Q: The target is an acyl carrier protein from Lactobacillaceae, with this sequence: MEKLKAIISNYTNKNIDANSNLLIDLGLYSMEIASLAHDVEQAFNIRIQFSDLKHVQTVKDLQNLITNKEGV

The starting design is an 83-residue minibinder: SRKIRILRGQIKALYEIYIALAANFPGQDELYNKAFSIVLSFIGVDKSKKLTTEEKIEQMANLVPELTETIKEIIEAIKKANN

How does it sit on the target?

A: Its first two helices form the interface. Binder K12, Y15, V39 and I43 gather around target M31, while binder Y18, A22, Y32 and F36 surround target F50. Binder N33 hydrogen-bonds to target F50 and S51, and binder D29 forms a salt bridge with target K54. Binder K47 pairs with target D39 and hydrogen-bonds to target Y11 and S35. These structures and all the binding effects that follow are predictions, not measurements.

Q: What do the binder substitutions A13->G and A35->G do together?

A: The variant ranks better and becomes the working design. Neither position touches the target steadily, before or after. Elsewhere, binder I19 now meets target S30, and binder F36 reaches target A37. The glycines may let the helices settle differently, but their separate effects are unknown.

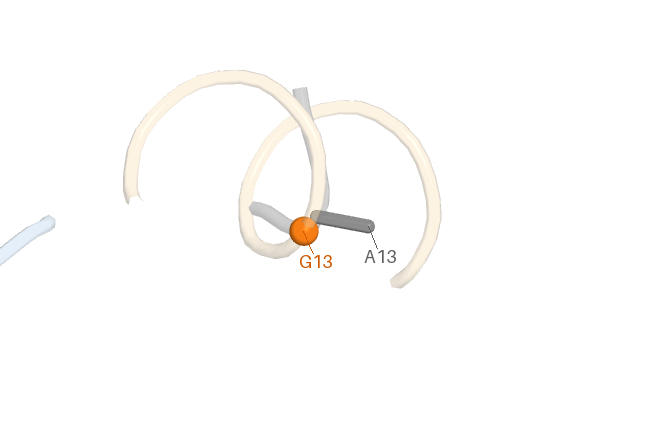
A13->G, with the old side chain gray and the new residue orange; target residues, otherwise blue, are too distant to be drawn. In every panel, a dashed line is a polar contact in that particular model; only those that persist from model to model count as bonds in the text.

Q: What about Y15->V with F36->L?

A: It ranks about the same, so the working design stays. Binder V15 keeps target S30 and M31 but loses A34, while binder L36 keeps target Q49, F50 and L53 but loses A34, A37 and I48. The contacts do not explain why this thinner interface is tolerated.

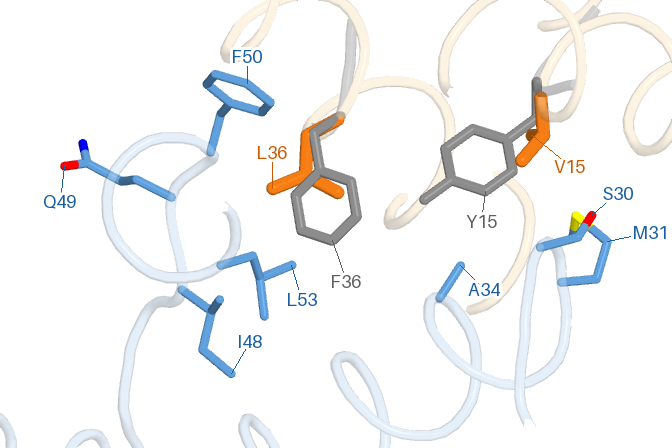
F36->L and Y15->V, with target S30, M31, A34, I48, Q49, F50 and L53.

Q: And N62->S?

A: Predicted binding is essentially unchanged, and the substitution is not kept. The position lies in the binder's third helix, where neither side chain has a lasting contact with the target.

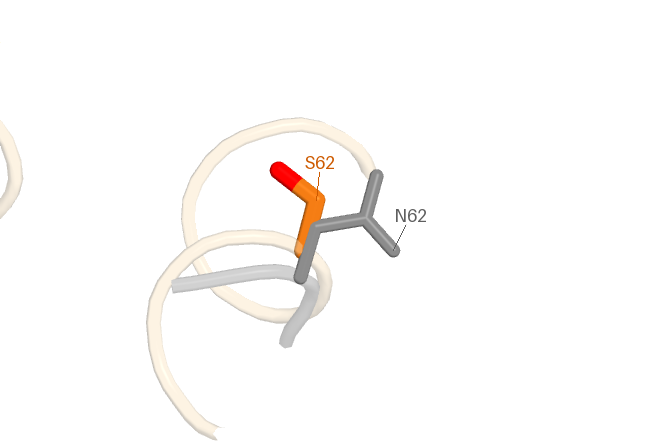
N62->S, with no target residue near enough to draw.

Q: How does I19->A with V39->W fare?

A: This variant is predicted to bind far more weakly. Binder I19 rests against target S30 and binder V39 against target M31 in the working design, but the variant cannot be placed reliably on the target. Tryptophan may crowd the methionine, or alanine may remove useful support.

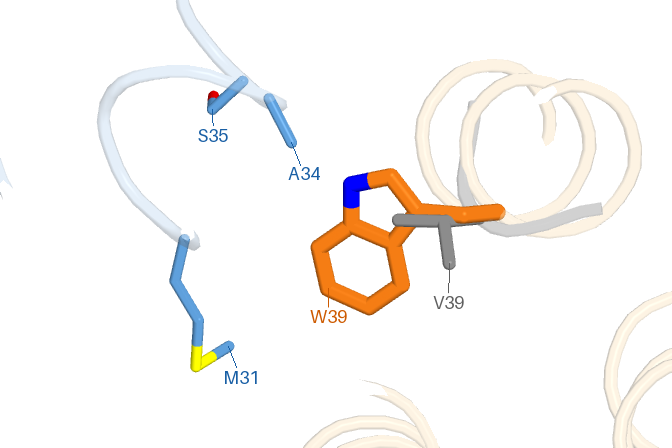
V39->W, with target M31, A34 and S35.

Q: What happens with D29->Y?

A: It ranks worse. In the binder's second helix, the salt bridge to target K54 gives way to a tyrosine lying against target F50 and K54. Binder I19 also loses target S30, and binder F36 loses target A37. A negative charge seems to suit that lysine better than an aromatic ring does.

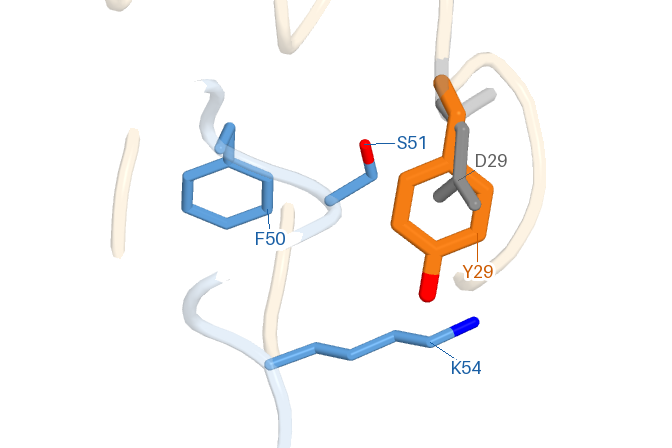
D29->Y, with target F50, S51 and K54.

Q: And E16->Q together with L40->E?

A: The pair ranks far worse. Binder E16 hydrogen-bonds to target S30, whereas glutamine only grazes target Y29 and S30. Binder L40 lies against target A37 and H38, whereas glutamate brings a negative charge near target E41. Repulsion and the lost hydrogen bond are both plausible costs.

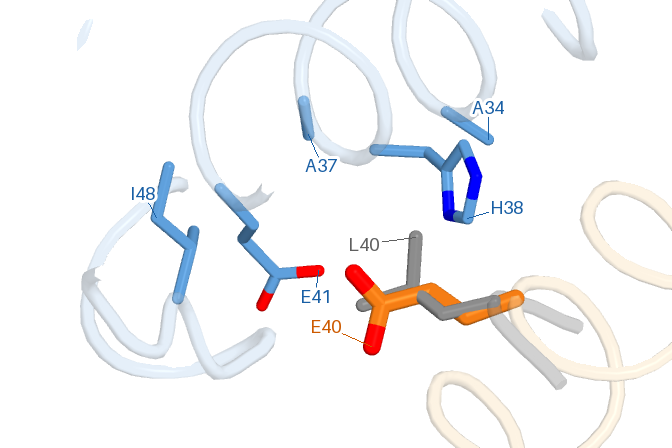
L40->E, with target A34, A37, H38, E41 and I48.

Q: What do K12->A and A22->S do?

A: Together they are predicted to bind more weakly. In the first helix, binder K12 leans on target M31, which alanine hardly reaches here, while serine at 22 preserves the contact with target F50. Binder N33 also loses a hydrogen bond to target S51. Less cover over the methionine may matter, though this variant cannot separate the substitutions.

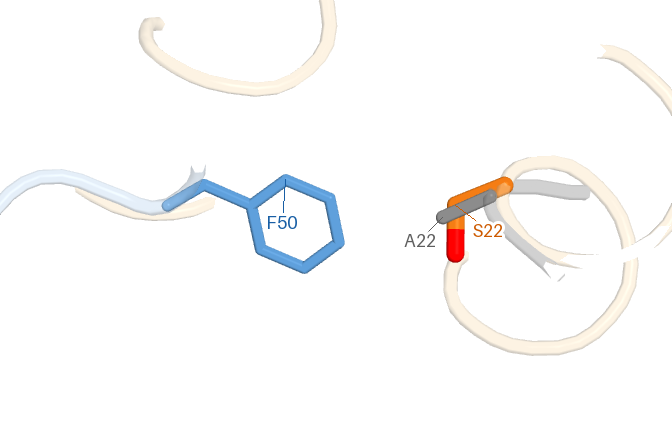
A22->S, with target F50.

Q: What about E16->K alone?

A: It ranks worse. The hydrogen bond to target S30 disappears, and lysine finds no steady partner. Along the same helix, binder K12, Y15 and I19 lose their contacts with target M31, A34 and S30, respectively. Glutamate can accept a hydrogen bond where the lysine side chain cannot, and that bond may help seat the helix.

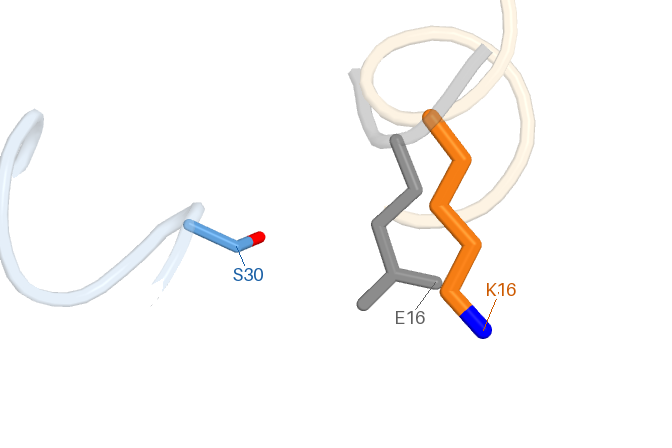
E16->K, with target S30.

Q: And A22->S paired with E54->Q?

A: This variant is predicted to bind more tightly, and both substitutions enter the working design. Binder S22 touches target F50 just as alanine does, and position 54, in the third helix, has no stable target contact either way. The contacts leave the gain unexplained, but serine at 22 is evidently compatible with a better ranking.

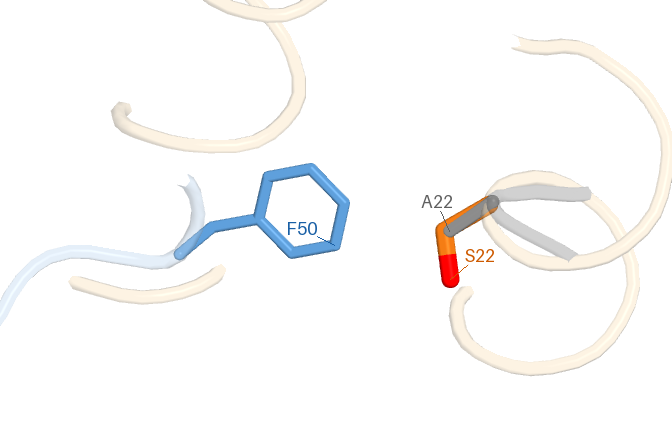
A22->S, beside target F50.

Q: How does S41->K do?

A: It ranks worse than the new working design. Neither serine nor lysine at this second-helix position engages the target consistently, so the contacts offer no reason.

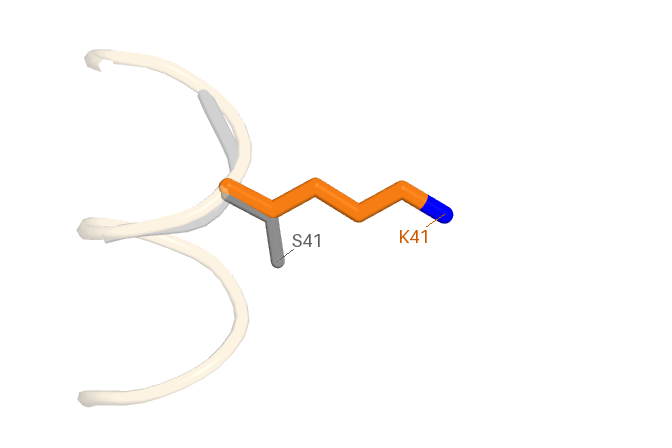
S41->K, with no target residue close enough to show.

Q: What comes of K12->A with G44->R?

A: The variant ranks far worse. Alanine again keeps only a faint contact with target M31, and binder R44, like the glycine, merely brushes target H38. Binder K47 gains contact with that histidine, but binder I19 loses target S30, binder F36 loses target A37, and binder N33 loses a hydrogen bond to target S51. Arginine's bulk may shift the fit, although its effect is not isolated.

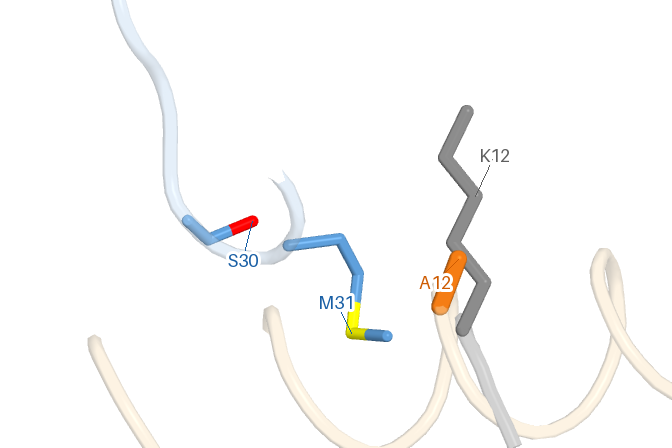
K12->A, with target S30 and M31.

Q: And E16->L with K47->R?

A: It is predicted to bind far more weakly, and no dependable bound arrangement emerges. Leucine cannot make the hydrogen bond from binder E16 to target S30. Arginine keeps the charge of binder K47, but its broader tip may fit poorly among target Y11, S35 and D39. Either substitution, or both, could be responsible.

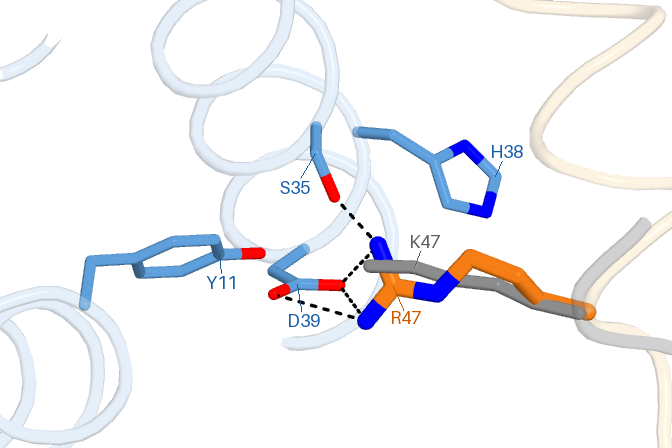
K47->R, with target Y11, S35, H38 and D39.

Q: What does Y18->M do?

A: It ranks better and joins the working design. Methionine keeps the tyrosine's contact with target F50, and binder Y15 now reaches that ring too. A flexible, nonpolar side chain may let the first helix close around it more snugly. Binder I19 loses target S30 and binder F36 loses target A37, so those losses alone are a poor explanation for the earlier setbacks.

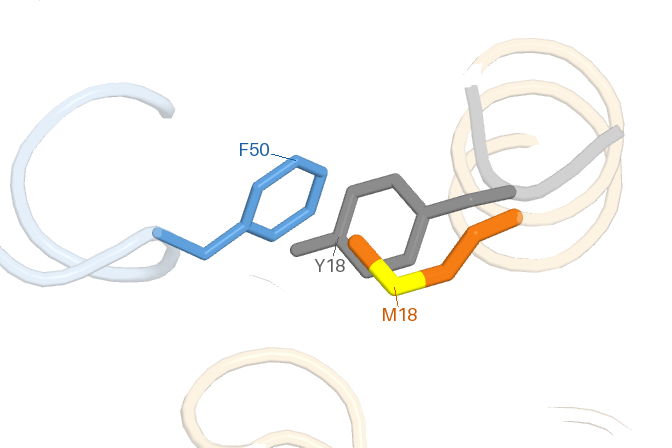
Y18->M, with target F50.

Q: What about K12->A with K49->P?

A: The ranking holds about level, and neither substitution is kept. Here binder A12 does stay against target M31, although binder I11 loses that residue and binder E16 sits less closely on target S30. Position 49, in a binder loop, has no steady target contact before or after. Lysine at 12 therefore seems dispensable in this setting, unless proline offsets a cost.

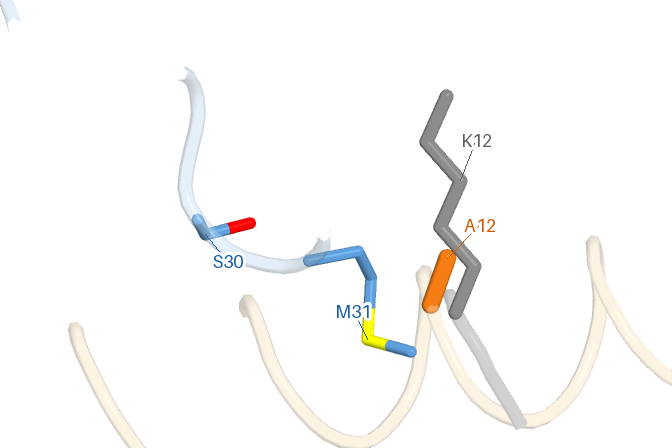
K12->A, beside target S30 and M31.

Q: How does Y15->Q fare?

A: It is predicted to bind more weakly. Binder Y15 spans target S30, M31, A34 and F50. Glutamine keeps target M31 and hydrogen-bonds to the backbone of target S30, but gives up the rest, and binder M18 loses target F50 as well. The new bond apparently does not repay the lost nonpolar contact.

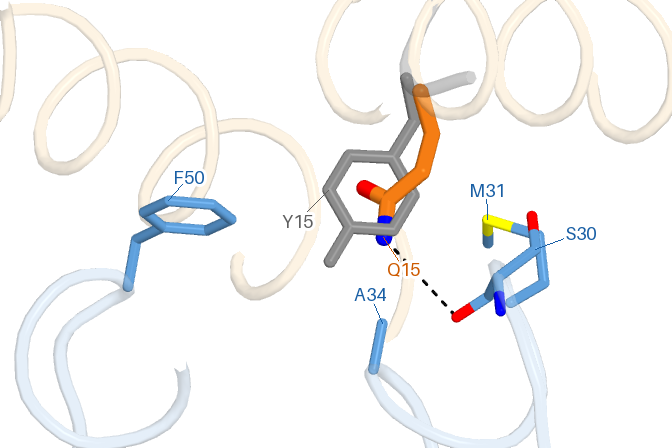
Y15->Q, with target S30, M31, A34 and F50.

Q: And I43->F?

A: It ranks far worse. Phenylalanine touches the same target residues as isoleucine: M31, A34, S35 and H38. Binder V39 loses target M31, while other contacts appear, including a hydrogen bond from binder K47 to the backbone of target S35. The larger ring may fit poorly against the target helix, but the contacts do not account for so large a drop.

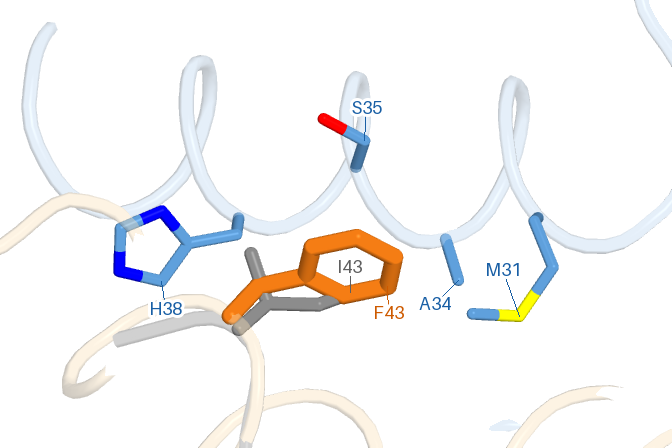
I43->F, with target M31, A34, S35 and H38.

Q: Which design is best overall?

A: It is the working design carrying A13->G, Y18->M, A22->S, A35->G and E54->Q. It ranks far better than the start, and its interface is predicted with confidence.

Its sequence is: SRKIRILRGQIKGLYEIMIALSANFPGQDELYNKGFSIVLSFIGVDKSKKLTTQEKIEQMANLVPELTETIKEIIEAIKKANN

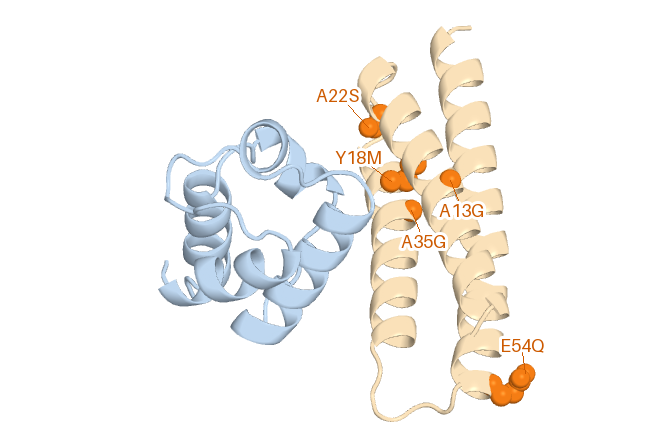
The final complex, with the target pale blue, the binder pale orange and the side chains that differ from the start as orange spheres.

Q: What does this target want from a binder?

A: The predictions favor well-fitted, largely nonpolar cover over target M31 and F50. Binder I11, K12, V39 and I43 serve the methionine, binder M18, I19, S22, Y32 and F36 serve the phenylalanine, and binder Y15 bridges them. Methionine is preferred to tyrosine at 18, and isoleucine to phenylalanine at 43. Position 15 seems to need nonpolar surface more than a ring, since valine is tolerated alongside leucine at 36, whereas glutamine ranks worse.

Around that core, the predictions favor matched polar partners: binder E16 with target S30, and binder D29 with target K54. The best design also retains binder N33 against target F50 and S51, binder L40 against target H38, and binder K47 beside target D39.

They argue against replacing those acidic binder residues, adding bulk at 43 or placing lysine at 41. Tryptophan at 39, glutamate at 40 and arginine at 44 or 47 also look unfavorable, though each appears only with a second substitution.